The target was a hemerythrin family protein from Campylobacter, possibly a single domain of it. Its site was a helical surface that mixed charged side chains with aromatic and aliphatic ones.

Target sequence: MFELAAKVEHIFDKPVHRDEIKALLADFFNYMKYHFDDEEKYMQFIRYPDFERHRQIHKEIIQSMIKIIQNIKTTNDLKEKLYIMVKNGF

The binder was an antibody Fv, numbered sequentially along each chain. Below, its residues carry VH or VL, and all others belong to the target.

Starting design: VH: EVKLLESGPGLVAPSESLSITCTISGFSLADHPISWIRQPPGKGLEWLGVIRPSGFTHFNSLFKSRLSITRDNSKSQVFLEMDSLQTDDTAMYYCAKLVGPNNVQYWGQGTSVTVSS VL: EIVMTQSPKFMSTSIGDRVNITCKATQNVNQFLTWYQQKPGQSPQALIFLANVQFTGVPARFTGSGSGTDFTLTINNVKSEDLADYFCLQFVGKHHTFGSGTKLEIK

Structures and the effects of each swap were computed, not measured. The starting design, which the prediction could not place reliably on the target, was the first baseline.

## Candidate 1: VL K94L

With VL K94L, in CDR-L3, predicted affinity rose sharply. The complex now had a credible pose, with the leucine resting against target K33, Y34 and D37. Leucine can cover an aromatic ring and the aliphatic stem of a lysine, whereas the original lysine may have brought unwelcome charge near K33. With no reliable earlier pose, that remained an inference. This candidate became the baseline.

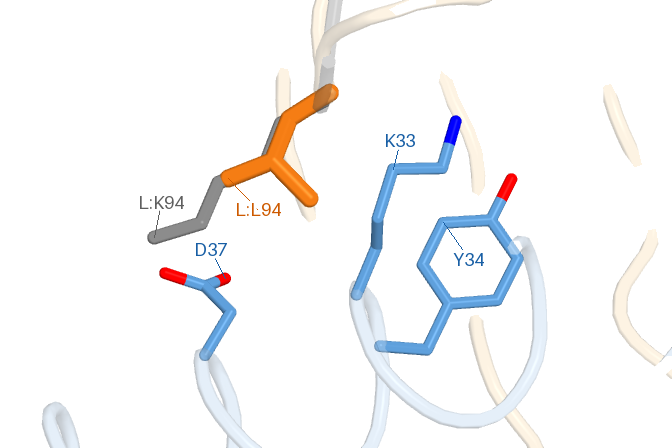
VL K94L by target K33, Y34 and D37, with the old binder laid onto the new pose (old side chain gray, new one orange, target residues blue). Throughout, dashed lines are the polar contacts of just the one model drawn; the text goes by what most predictions agree on, which may be fewer bonds.

## Candidate 2: VL V92F

VL V92F, also in CDR-L3, left predicted affinity about level. Valine had only grazed target F29 and K33; phenylalanine lay against F29 and I66, and its backbone hydrogen-bonded to K33. The VH N103 backbone gained a bond to D27, but VH V50 lost Y34 and VL F49 lost A26. Gains and losses may have cancelled, and the baseline stood.

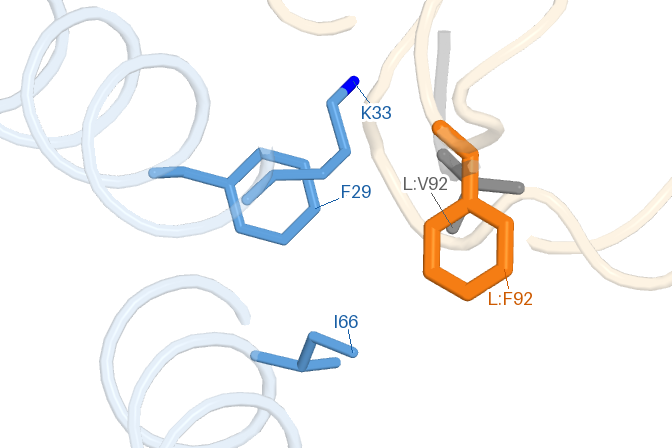
VL V92F with target F29, K33 and I66.

## Candidate 3: VH R52N

The CDR-H2 swap VH R52N was predicted to bind about as well as the baseline. Arginine had leaned on target Y34 and D37 and formed salt bridges with D37 and D38, though close to the like charge of K41. Asparagine kept the Y34 contact and hydrogen-bonded to both aspartates, while VH H58 added a bond to D37. Neutral bonds, free of repulsion from K41, apparently substituted for the salt bridges. The swap was not kept.

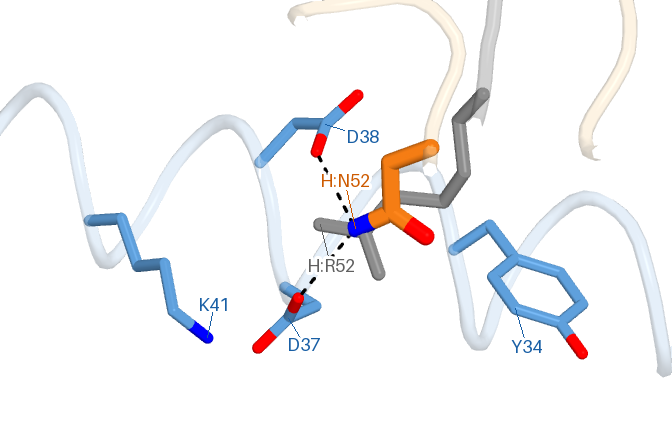
VH R52N with target Y34, D37, D38 and K41.

## Candidate 4: VL V92Y

Predicted affinity hardly moved with VL V92Y. Tyrosine reached target I66 in place of valine's glancing contacts with F29 and K33, and VH V50 again lost Y34. Another aromatic ring had brought no net benefit, so valine stayed.

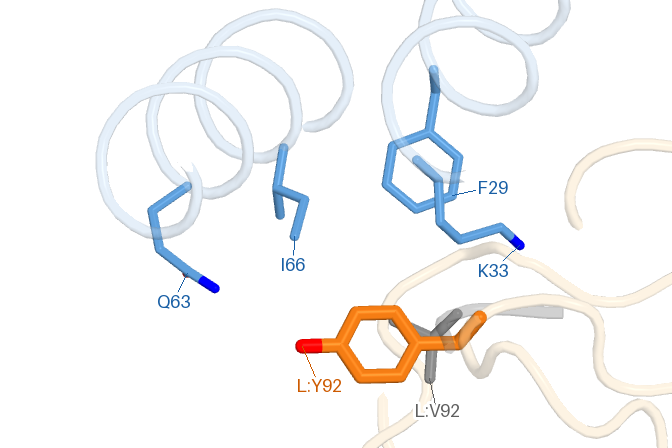
VL V92Y with target F29, K33, Q63 and I66.

## Candidate 5: VH R52T

VH R52T made no clear difference to predicted binding. Threonine gave up the salt bridges but touched target Y34 and D38, hydrogen-bonding to the latter. VH H58 settled against Y34 and D37, VH P33 left Y34, and VH D31 came near the like charge of E3. Positive charge again seemed dispensable here, but the baseline kept arginine.

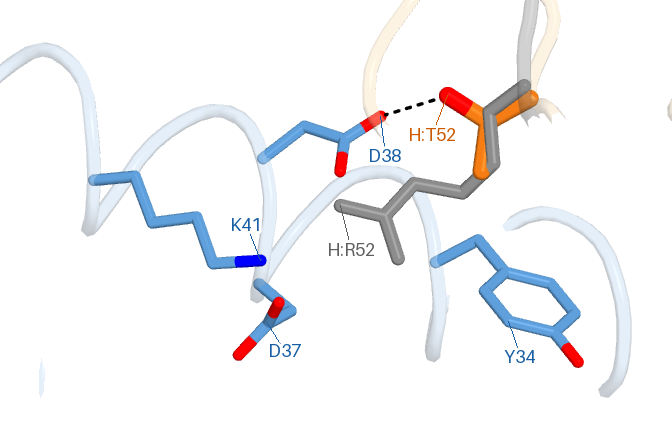
VH R52T with target Y34, D37, D38 and K41.

## Candidate 6: VL Q31S

After VL Q31S, in CDR-L1, predicted affinity was essentially unchanged. Glutamine had lain against target I69 and Q70, while the shorter serine made no lasting contact. Those glutamine contacts probably contributed little. The swap was set aside.

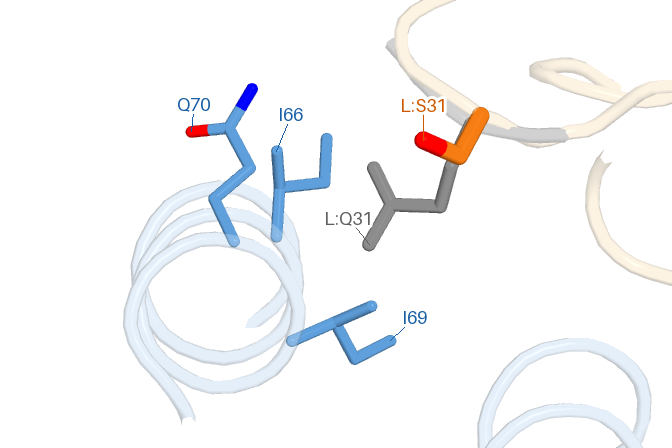
VL Q31S with target I66, I69 and Q70.

## Candidate 7: VL F32S

VL F32S, at the next CDR-L1 position, was predicted to bind far worse. Phenylalanine had covered the hydrophobic patch of target F29, I66 and I69; with serine, the binder could no longer be placed reliably. A small hydroxyl side chain offers little to such a surface, suggesting that the ring had been an anchor. Phenylalanine was retained.

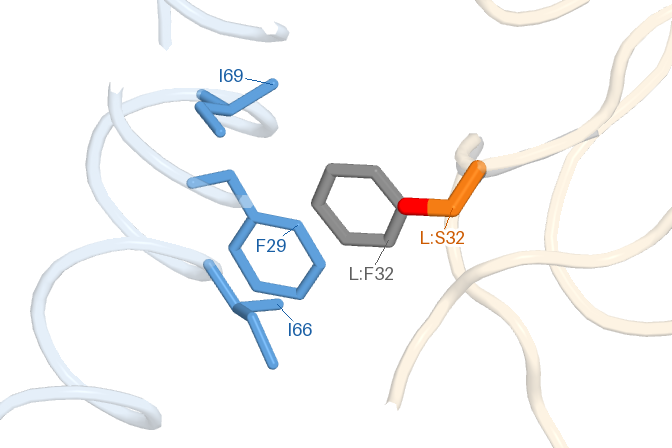
VL F32S with target F29, I66 and I69, the variant laid onto the earlier design's pose.

## Candidate 8: VL V53S

Predicted affinity rose with VL V53S, in CDR-L2. Valine had pressed against target D19 and K22, and serine hydrogen-bonded to both. VL N52 also gained a bond to K22, although VL N30 lost its bond to Q70 and VL F49 lost A26. A hydroxyl can both donate and accept hydrogen bonds, which plausibly suited this charged pair better than methyl groups. The candidate became the baseline, carrying VL K94L and VL V53S.

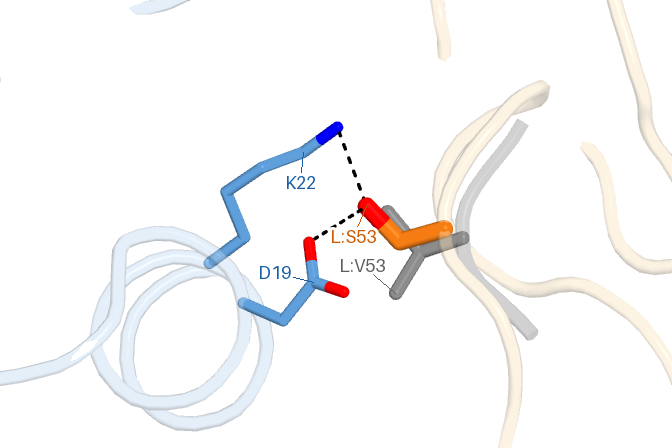
VL V53S with target D19 and K22.

## Candidate 9: VH H58Y

VH H58Y, in CDR-H2, had little effect on predicted affinity. Histidine and tyrosine alike only brushed target D37 and K41, so the larger ring seemed to find nothing new. The baseline held.

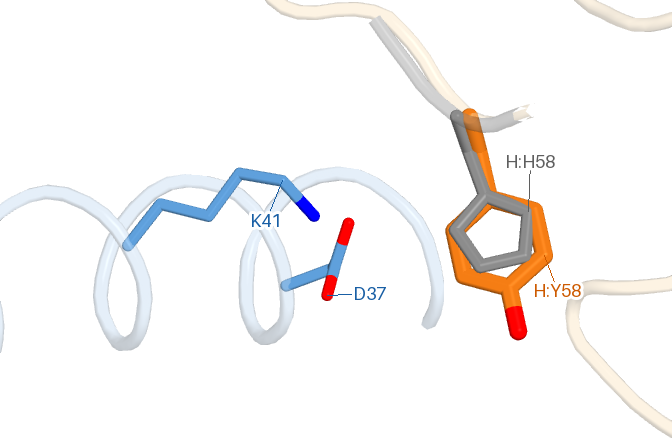
VH H58Y with target D37 and K41.

## Candidate 10: VH N103I

With VH N103I, in CDR-H3, predicted affinity fell steeply. Asparagine had touched target A23, and the isoleucine variant had no dependable pose. That modest contact did not explain the size of the loss. A branched, nonpolar residue may have disturbed the loop's shape or fitted poorly among polar neighbours. The swap was dropped.

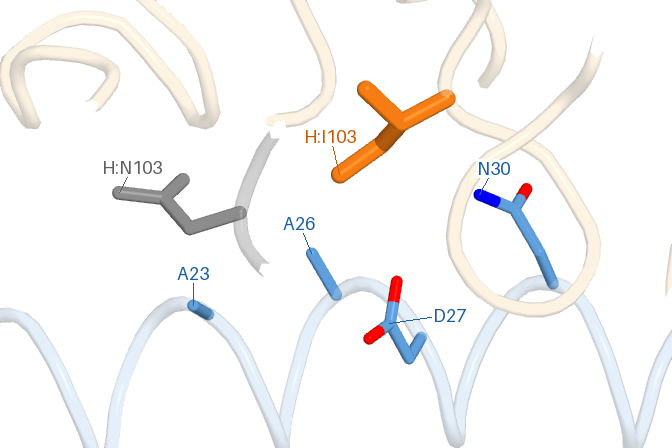
VH N103I with target A23, A26, D27 and N30, the variant laid onto the earlier design's pose.

## Candidate 11: VL F32L

The VL F32L candidate was predicted to bind worse. Leucine kept phenylalanine's contacts with target F29 and I66 but missed I69. VL Q31 also lost I69, and VH S54 lost D38. Since leucine preserved a pose and serine had not, hydrophobic character appeared to matter, with the broader ring covering the patch best. Phenylalanine stayed.

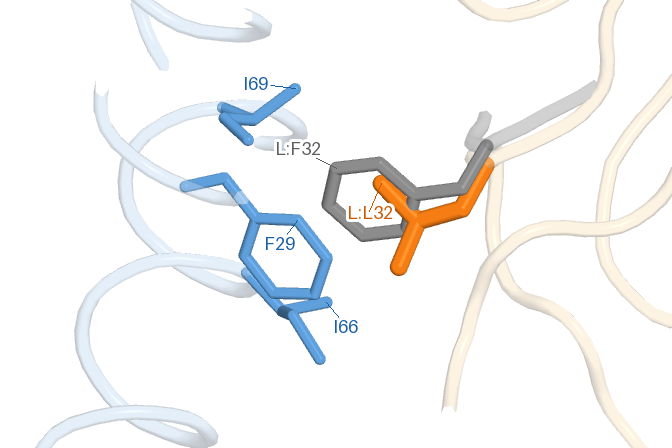
VL F32L with target F29, I66 and I69.

## Candidate 12: VH L98D

VH L98D, in CDR-H3, was predicted to bind better. Leucine had made no consistent target contact, whereas aspartate hydrogen-bonded to N30 and Y34, whose amide and hydroxyl are natural donors to a carboxylate.

Other contacts shifted too. VH H32 gained a bond to E3, and VH P101 settled against A23 and A26. VH V99 lost N30, VH N102 lost its bond to K7, and VH N103 lost A23. The gain may have reflected both the new bonds and a reseated loop. VH L98D joined the two VL swaps in the baseline.

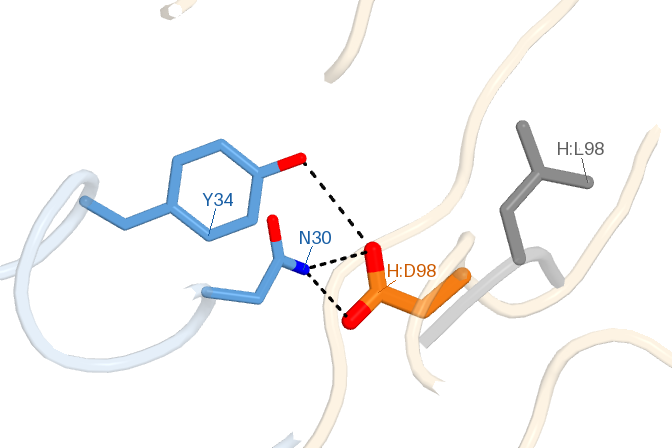
VH L98D with target N30 and Y34.

## Candidate 13: VL N30H

Predicted binding stayed much the same with VL N30H, in CDR-L1. Like asparagine in the current baseline, histidine touched target I66 and hydrogen-bonded to Q70. VL Q31 gained contact with Q70. The two polar side chains seemed interchangeable, and asparagine remained.

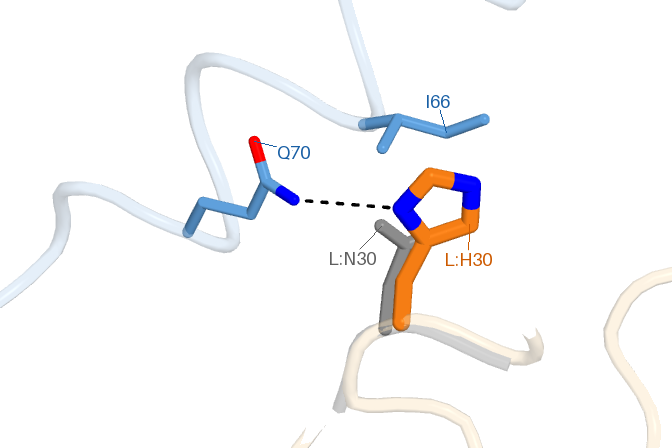
VL N30H with target I66 and Q70.

## Candidate 14: VL V92W

VL V92W neither raised nor lowered predicted affinity appreciably. Where valine had skimmed target F29 and K33, tryptophan lay across F29, I62 and I66. VL L50 gained contact with I69, VL S53 with K22 and VL F91 with F29. However, VH F56 lost K41, and the bonds from VH D98 to Y34 and VL N30 to Q70 disappeared. As with the other rings here, local packing seemed offset elsewhere. The baseline was unchanged.

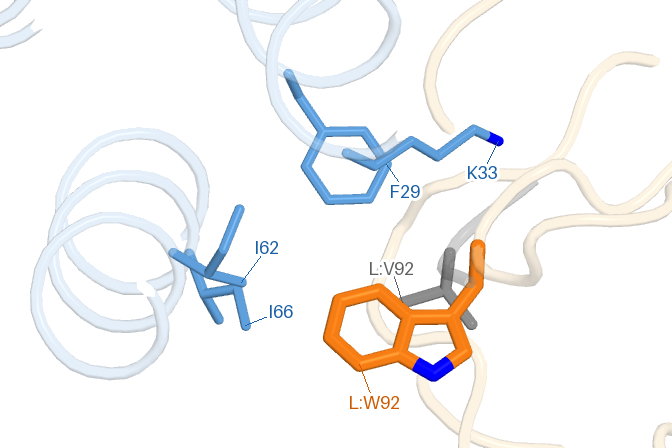
VL V92W with target F29, K33, I62 and I66.

## Candidate 15: VH D98Y

For VH D98Y, predicted affinity fell a long way. Aspartate's bonds to target N30 and Y34 vanished, and tyrosine found no stable partner. VH P101 lost A23 and A26, and the VH N102 backbone lost its bond to D27. New contacts from VH V99 to D27, VH N103 to A23 and VL F91 to N30 did not compensate. Both tyrosine and leucine had failed to engage, suggesting a preference for a compact hydrogen-bond acceptor. Aspartate was kept.

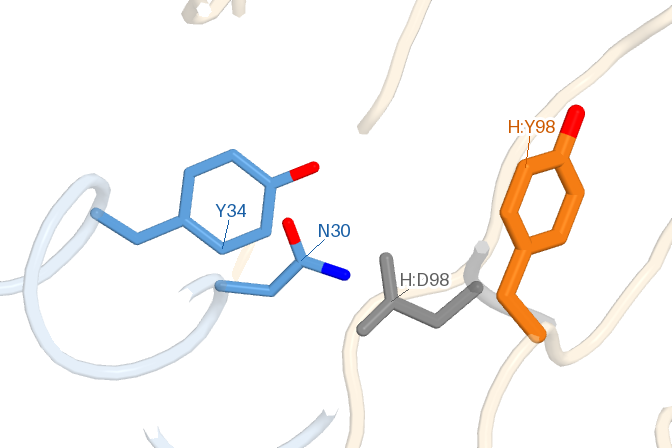
VH D98Y with target N30 and Y34.

## Candidate 16: VH F56H

The CDR-H2 swap VH F56H was predicted to bind on a par with the baseline. Histidine kept phenylalanine's contacts with target D38 and K41 and added a hydrogen bond to D38, while VH D98 lost its bond to Y34. The exchange may have balanced out, and it was not adopted.

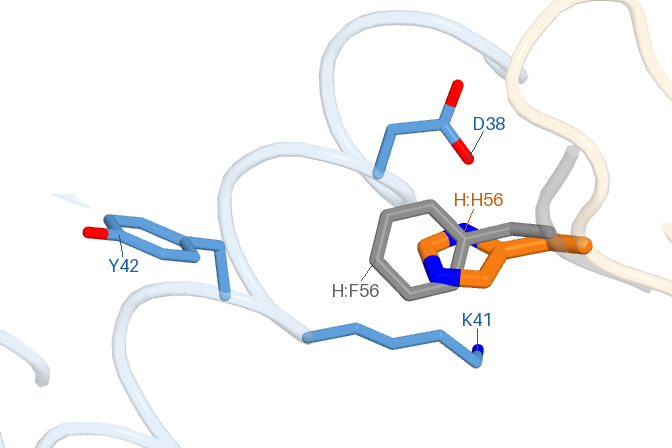
VH F56H with target D38, K41 and Y42.

## The resulting design

The best design carried VL K94L, VL V53S and VH L98D. It was predicted to bind far better than the start, with moderate confidence in its modelled interface.

Final design: VH: EVKLLESGPGLVAPSESLSITCTISGFSLADHPISWIRQPPGKGLEWLGVIRPSGFTHFNSLFKSRLSITRDNSKSQVFLEMDSLQTDDTAMYYCAKDVGPNNVQYWGQGTSVTVSS VL: EIVMTQSPKFMSTSIGDRVNITCKATQNVNQFLTWYQQKPGQSPQALIFLANSQFTGVPARFTGSGSGTDFTLTINNVKSEDLADYFCLQFVGLHHTFGSGTKLEIK

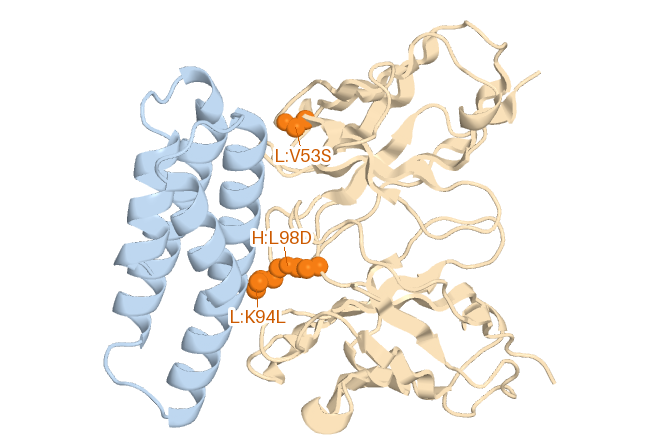
The whole final complex, with the target pale blue, the binder pale orange and side chains that differ from the start as orange spheres.

## What the target wanted

The predictions favored two hydrophobic anchors: phenylalanine at VL 32 over target F29, I66 and I69, and leucine at VL 94 against K33, Y34 and D37. Elsewhere they favored short polar side chains, with serine at VL 53 bonding to D19 and K22, and aspartate at VH 98 bonding to N30 and Y34. Asparagine at VH 103 was also preferred to isoleucine, for unclear reasons.

The CDR-H2 contacts around target D37, D38 and K41 were more forgiving, accepting arginine or a neutral polar residue at VH 52 and either ring tried at VH 56 and VH 58. The swaps at VL 30 and VL 31, and added aromatic bulk at VL 92, brought no predicted gain.

The choices to avoid, by these predictions, were a smaller side chain at VL 32, lysine at VL 94, valine at VL 53, leucine or tyrosine at VH 98, and isoleucine at VH 103.